A phenylalanine exposed on a helix, with leucines close by and charged side chains around the rim, marks this site on S-adenosylmethionine decarboxylase proenzyme. The binder is a nanobody. All structures and binding effects here are predicted by computation, not measured at the bench.

Target sequence: MRTEGKHVIMDISGCNLDLLNNLTFLKKLLVEAAERANATVLNVAFHHFTPQGVSGVAVISESHLSIHTWPEYGYAALDFYTCGDIDPKAACKFVADSLEASHIQTTVVSRGEKIKGKYLHRVESTSSERNGKELSLLP

Starting nanobody: QLQLVESGGGLVQAGGSLRLSCTASGSTLSMGWFRQGPGKEREFVAYIIYKTGIIYYADSVKGRFTISRDNAKNTLYLQMNSLKSEDTAVYYCAAFPRKYNTPMVWGKGTRVTVSS

Folding the sequences together gives this model.
């Protein structure tokens, strides 16, 4: 099958601290995000850490969507990798908005391009926003 | 300081209905309901994210409970239908305040008892 895909890495902060520590809510949220992106969820795995924090993954037909949370800092790390015709950036944005993030940094990576027998990746873009406003100077 | 006041709890027979209310003293970014049953940890029931308009329900209450808000009254509602004994709990209103780096604010709770 094709090896080309997109991988979105998204760092979100200023989130709702209590939702970031709610395993049941986060599980429903990731599944909802995948389904709204027309991905088929095959399995999920979630773990609630002591004293707080959640790590979770939804395995989908075309790859995965994952989250790791630090409720004590209002911060979460998201990633969505897919080799299908899915927009992983929109799905990650849905998660960020549902967690009420005030700051979002996003990197889009094209992966799995075969050039002269090698498999490579390329960063397409990095962008940031605060309260919906794009930050043009963020490194 | 944001304050939340719940009301509407009580004793009801299984199959019955109750409507809970929660009035907030100020602006919030989201609000929802949590509950704590006897000997259990507090659990998510229903939650509204105002920025997106998206509503989330726990699987155990989906189809039976409806969350809604009256923006003019700054009041959150939980309509609970087809109540079961498993719904017996103290119900807490919770809200995420407008100020950053603060935890959710919780009400004192209202008791719901469902008798069989």
């Amino acid at each position: 099958m094709r090896t080309e895909g997109k991988h979105v890495i998204m760092d979100i902060s200023g989130c709702n601290l209590d939702l970031l520590n709610n395993l049941t809510f986060l599980k429903k949220l990731l599944v909802e995000a995948a389904e709204r992106a027309n991905a088929t969820v095959l399995n999920v795995a979630f773990h609630h850490f002591t004293p707080q924090g959640v790590s979770g993954v939804a395995v989908i037909s075309e790859s995965h969507l994952s989250i790791h949370t630090w409720p004590e800092y209002g911060y979460a790390a998201l990633d969505f990798y897919t080799c299908g015709d899915i927009d992983p950036k929109a799905a990650c944005k849905f998660v960020a908005d549902s967690l009420e993030a005030s700051h979002i940094q996003t990197t889009v990576v094209s992966r799995g391009e075969k050039i002269k027998g090698k498999y490579l990746h390329r960063v397409e873009s990095t962008s940031s926003e605060r309260n919906g406003k794009e930050l043009s100077l963020l490194p | 300081q944001l304050q939340l006041v719940e009301s509407g709890g009580g004793l009801v027979q299984a199959g019955g209905s109750l409507r809970l209310s929660c009035t907030a003293s100020g602006s919030t970014l989201s609000m929802g309901w949590f509950r704590q049953g006897p000997g259990k940890e507090r659990e998510f029931v229903a939650y509204i994210i105002y920025k997106t308009g998206i509503i989330y329900y726990a699987d155990s209450v989906k189809g039976r409970f409806t969350i809604s808000r009256d923006n003019a009254k700054n009041t959150l509602y939980l309509q609970m239908n087809s109540l079961k004994s498993e719904d017996t709990a103290v119900y807490y209103c919770a809200a995420f305040p407008r100020k950053y780096n603060t935890p959710m604010v919780w009400g004192k709770g209202t008791r719901v008892t469902v008798s069989s």

Numbering runs sequentially along each chain, not by an antibody scheme. Initially, the binder's Phe44 and Tyr56 cover that phenylalanine, target Phe25, while its Lys51 and Asp59 form salt bridges with target Asp97 and Lys28. Every mutation is in the binder, and each variant is compared with the template, the best design so far.

On this prediction, I54S in CDR2 would make binding much stronger. The isoleucine rests against target Phe94, whereas serine hydrogen-bonds to target Glu32. Its neighbors adjust, with binder Thr52 taking over at Phe94 and Ile49 reaching target Phe25. The gain may come from both the polar contact and this repacking. This variant becomes the template.

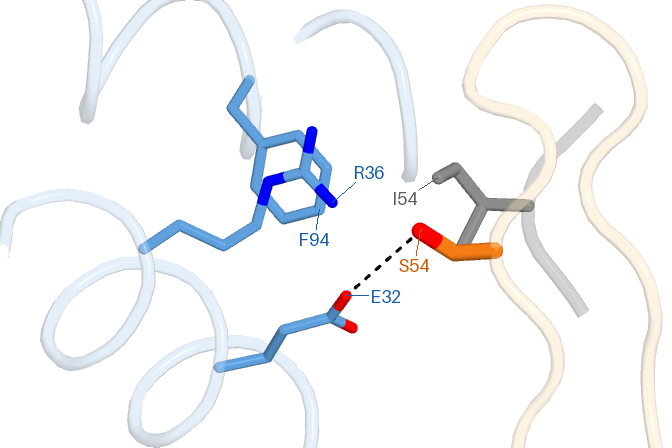
I54S near target Glu32, Arg36 and Phe94, with the old side chain gray, the new one orange and target residues blue. In every panel, a dashed line is a polar contact in that particular model; the text counts only contacts that most of the models share.

The P103R variant, altered in CDR3, outperforms the template in predicted binding. Proline only grazes target Leu17 and Asp18, while arginine lies against Leu17, and binder Thr102 gains a backbone-to-backbone hydrogen bond with that leucine. Removing the proline ring plausibly frees the loop to pair up. Arg103 is carried forward.

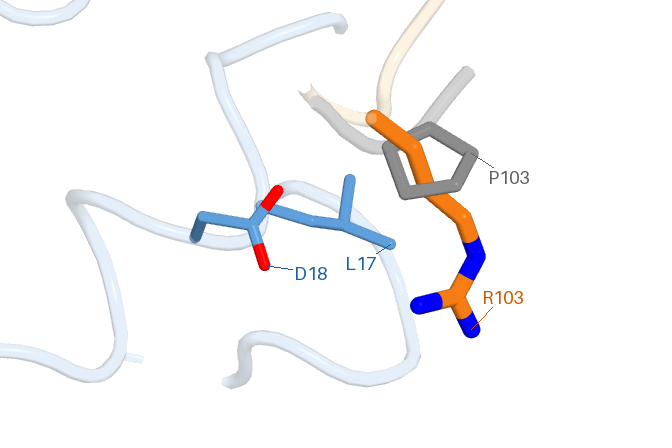
P103R beside target Leu17 and Asp18.

S30R in CDR1 is predicted to weaken binding sharply. Serine hydrogen-bonds to target Glu100, and although arginine offers a complementary charge, the variant cannot be placed reliably on the target. Crowding is a reasonable guess, but there are no contacts to confirm it.

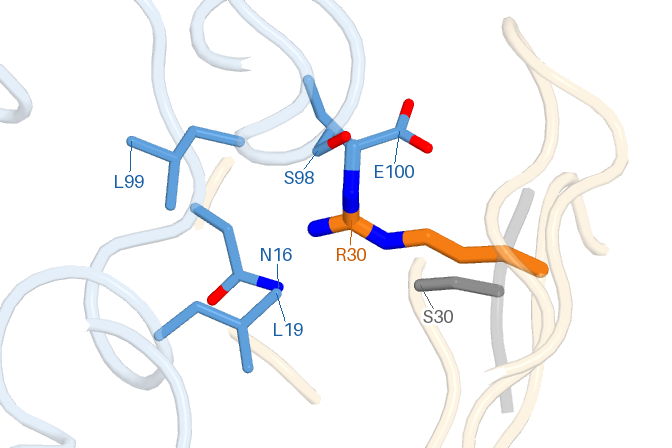
S30R with target Asn16, Leu19, Ser98, Leu99 and Glu100.

I49K in CDR2 is expected to give a far worse binder. Isoleucine sits against target Phe25 and Ser98, and with lysine no dependable binding mode emerges. The likely problem is burying a charge against a largely nonpolar surface.

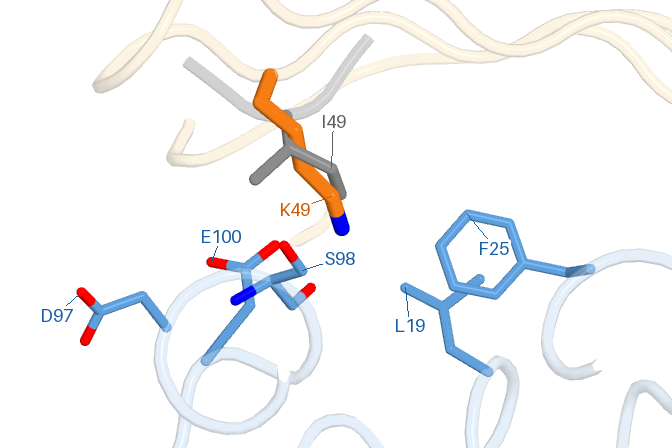
I49K overlaid on the earlier design's pose, with target Leu19, Phe25, Asp97, Ser98 and Glu100.

For S30N, the computed verdict is strongly unfavorable. Asparagine keeps the hydrogen bond to target Glu100 and also presses against it, but binder Ile49 loses target Phe25 and binder Thr52 loses target Asp97. Together with the arginine result, this suggests that position 30 has little spare room.

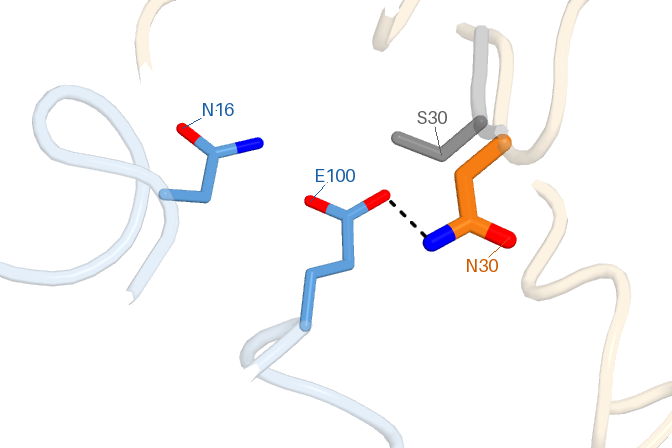
S30N beside target Asn16 and Glu100.

Swap in K51R, S54Q and R103F, and the nanobody ends up a weaker binder in the model. Arg51 preserves the salt bridge to target Asp97, and Phe103 touches target Asp18 as well as Leu17. In the template, Ser54 hydrogen-bonds to both target Glu32 and Arg36; glutamine keeps only the Arg36 bond and leans on target Phe94. No single mutation can be blamed.

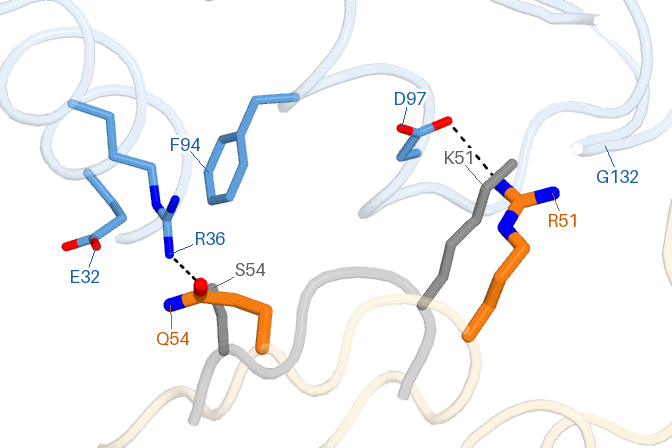
S54Q and K51R with target Glu32, Arg36, Phe94, Asp97 and Gly132.

As modelled, Y56K, just past CDR2, would make binding much weaker. The tyrosine spans target Phe25, Lys28, Leu29 and Glu32, and hydrogen-bonds to the glutamate. The lysine variant has no trustworthy placement. A flexible cation probably cannot replace that broad ring, especially next to the target's own lysine.

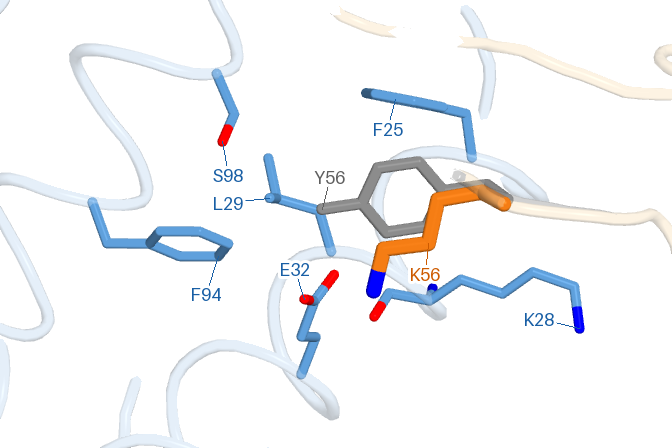
Y56K overlaid on the earlier design's pose, with target Phe25, Lys28, Leu29, Glu32, Phe94 and Ser98.

The L29R variant's predicted binding parallels the template's. Either side chain at this CDR1 position merely brushes target Glu100, as fits a spot on the periphery. A salt bridge appears between binder Arg103 and target Asp18 without evident benefit, and Leu29 stays.

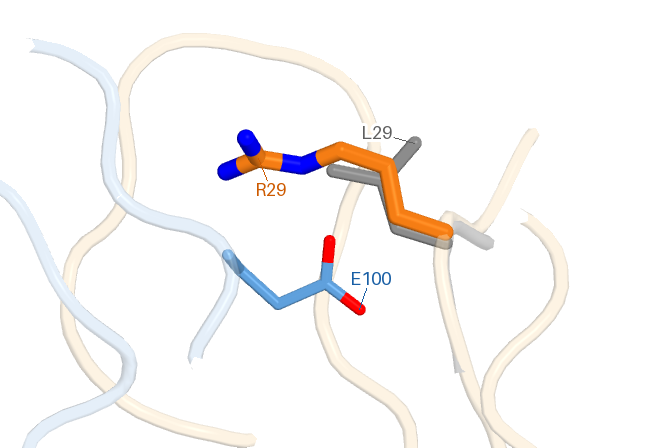
L29R near target Glu100.

Y47F, S54T and T102I together weaken computed binding. Just before CDR2, Phe47 keeps the tyrosine's contact with target Leu19 but loses Phe25. Thr54 holds target Arg36 but releases Glu32, and binder Lys51 loses its salt bridge to target Asp97. Ile102 retains the backbone bond to target Leu17 and adds packing at Gly14 and Cys15. That apparently fails to offset the losses, though the three effects cannot be separated.

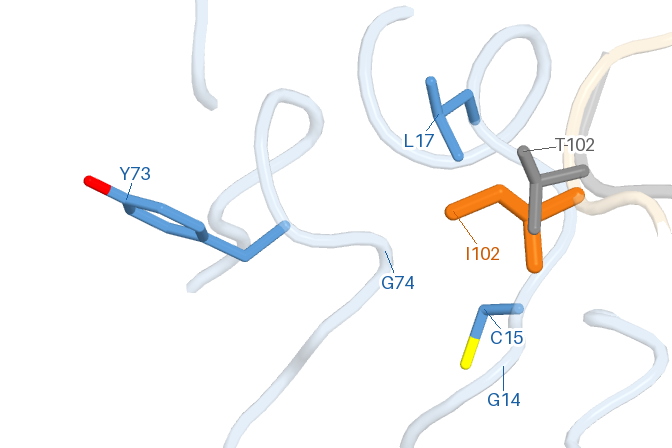
T102I with target Gly14, Cys15, Leu17, Tyr73 and Gly74.

F96H in CDR3 is expected to be a neutral change. Both rings lie against target Asn16 and Glu100, and histidine adds a hydrogen bond to the latter. Packing lost elsewhere, including binder Tyr47 against target Phe25, may cancel that gain. The template is unchanged.

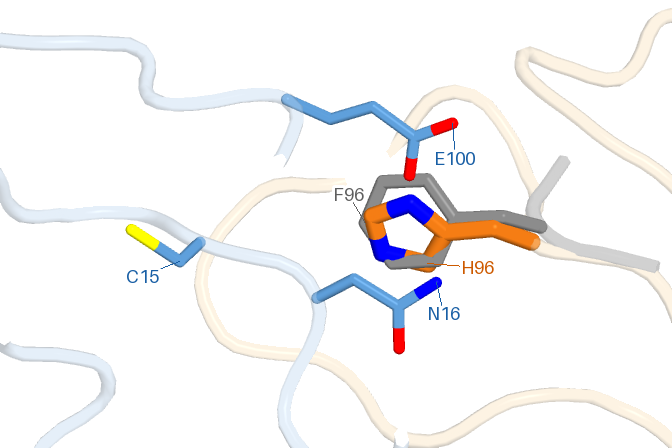
F96H beside target Cys15, Asn16 and Glu100.

Looking at T52Y in CDR2, the predicted verdict is neutral. Tyrosine keeps threonine's contacts with target Phe94 and Asp97, adding a hydrogen bond to Asp97 and a backbone one to target Arg36. Meanwhile, binder Ser54 and Tyr56 both lose their bonds to target Glu32. It looks like an even trade, and Thr52 stays.

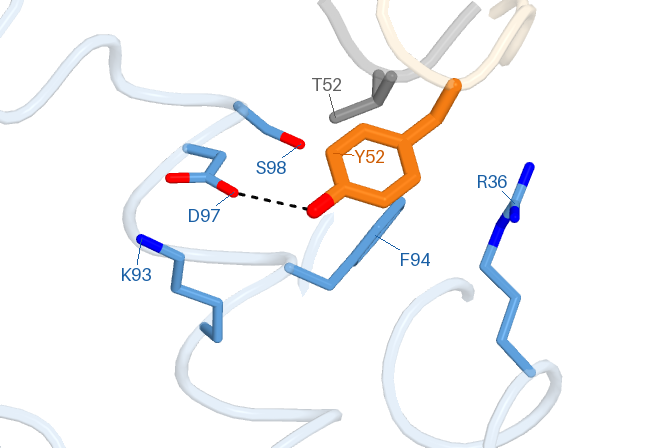
T52Y with target Arg36, Lys93, Phe94, Asp97 and Ser98.

Swap in F96L and the nanobody is predicted to bind much like the template. Leucine covers the same target Asn16 and Glu100, so an aromatic ring seems unnecessary here. The mutation is not carried forward.

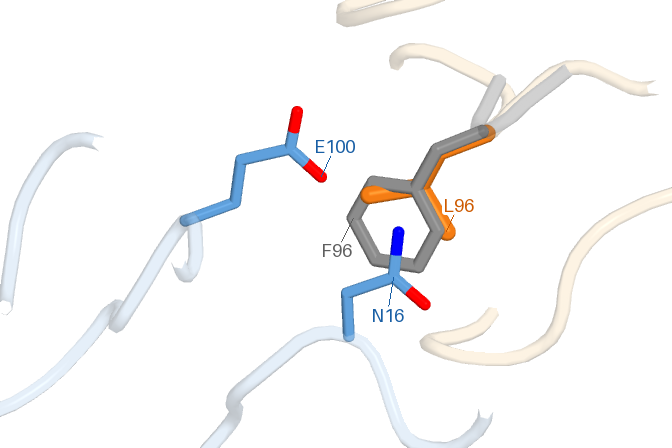
F96L beside target Asn16 and Glu100.

On this prediction, I49L would make binding far weaker. Leucine keeps target Ser98 but leaves Phe25 for the acidic Asp97 and Glu100. Binder Phe44 and Thr52 also lose packing, and several new hydrogen bonds do not rescue the variant. Since the two side chains are isomers, shape appears to matter here along with hydrophobicity.

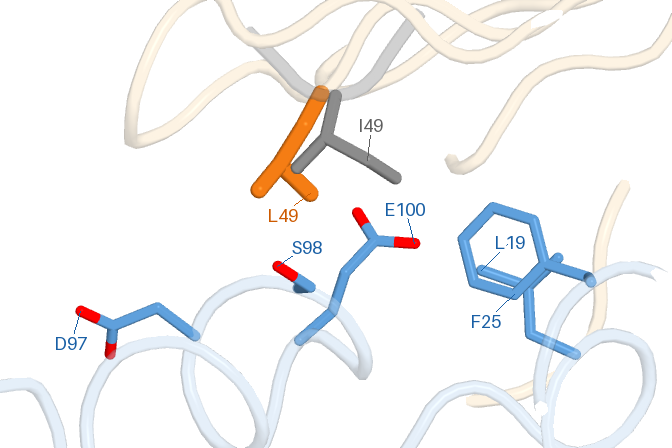
I49L with target Leu19, Phe25, Asp97, Ser98 and Glu100.

The variant combining G53R, S54F and P97S outperforms the template in modelled binding. Phe54 exchanges serine's hydrogen bonds for broad packing across target Phe25, Lys28, Leu29, Glu32 and Phe94, bridging two helices. Arg53 only skims target Arg36, and position 97 in CDR3 makes no lasting contact before or after. The new ring is the most plausible contributor, although no variant isolates it. All three mutations enter the template.

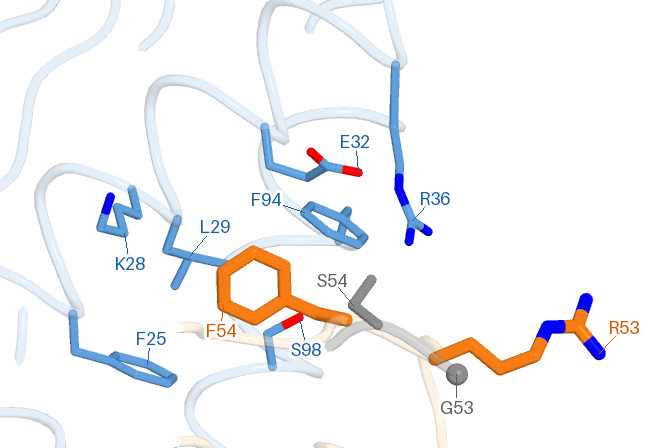
S54F and G53R with target Phe25, Lys28, Leu29, Glu32, Arg36, Phe94 and Ser98.

T52D greatly weakens predicted binding. In this template, threonine nestles against target Phe94, Asp97 and Ser98, hydrogen-bonding to Ser98 and, through its backbone, to target Arg36. Aspartate gives up those contacts and puts a negative charge beside Asp97. Repulsion is a likely cause, given that the larger but uncharged tyrosine is tolerated in the earlier template.

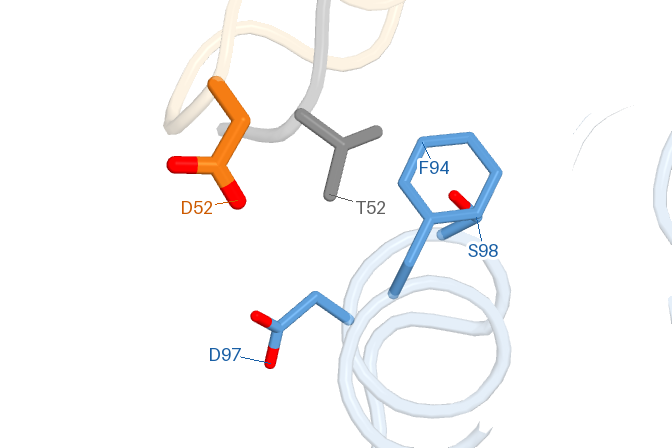
T52D beside target Phe94, Asp97 and Ser98.

L29F, F54V and R103F together are expected to make a much worse binder. Valine retains only target Phe94 from the ring's broad footprint. Phe103 loses arginine's packing with target Leu17 and the salt bridge it makes to Asp18 in this template, while Phe29 loses even leucine's faint touch on target Glu100. The changes at 54 and 103 both look costly, but their shares are unknown.

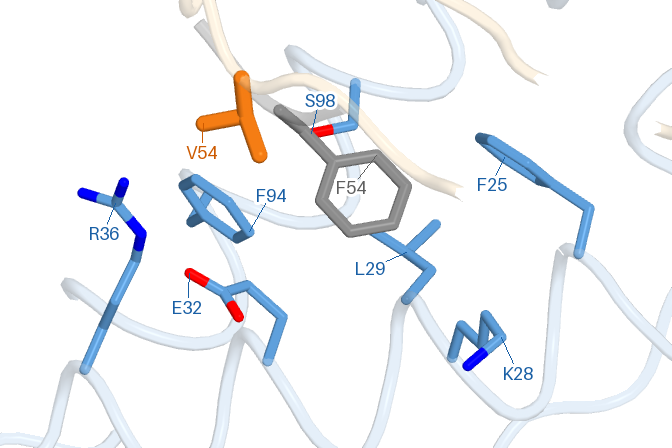
F54V with target Phe25, Lys28, Leu29, Glu32, Arg36, Phe94 and Ser98.

The best design overall carries G53R, I54F, P97S and P103R relative to the start. It is predicted to bind far better than the starting nanobody, and its interface is modelled with confidence.

Final sequence: QLQLVESGGGLVQAGGSLRLSCTASGSTLSMGWFRQGPGKEREFVAYIIYKTRFIYYADSVKGRFTISRDNAKNTLYLQMNSLKSEDTAVYYCAAFSRKYNTRMVWGKGTRVTVSS

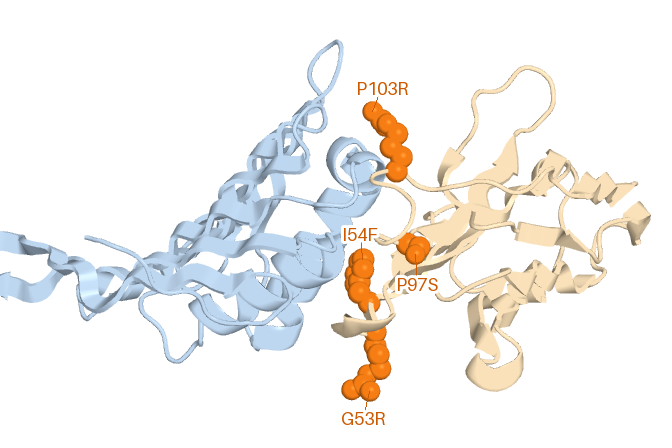
The final complex, with the target pale blue, the binder pale orange and side chains that differ from the start as orange spheres.

The predictions favor a binder that covers the hydrophobic patch around target Phe25 and Phe94 with well-fitted side chains: isoleucine at 49, tyrosine at 56 and phenylalanine at 54, the last tested only alongside Arg53 and Ser97. Serine also serves at 54, and like phenylalanine it reaches target Glu32. Around the rim, they favor a small serine at 30 facing target Glu100, an uncharged residue at 52 beside target Asp97, and arginine at 103, with the neighboring backbone paired to target Leu17. The best design also keeps the salt bridges from binder Lys51 and Asp59, while positions 29 and 96 tolerate the single mutations tried.

They disfavor larger residues at 30, lysine at 49 or 56, aspartate at 52, and even leucine at 49. In these models, an extra hydrogen bond does not by itself make a better binder, particularly when packing against target Phe25 is lost with it.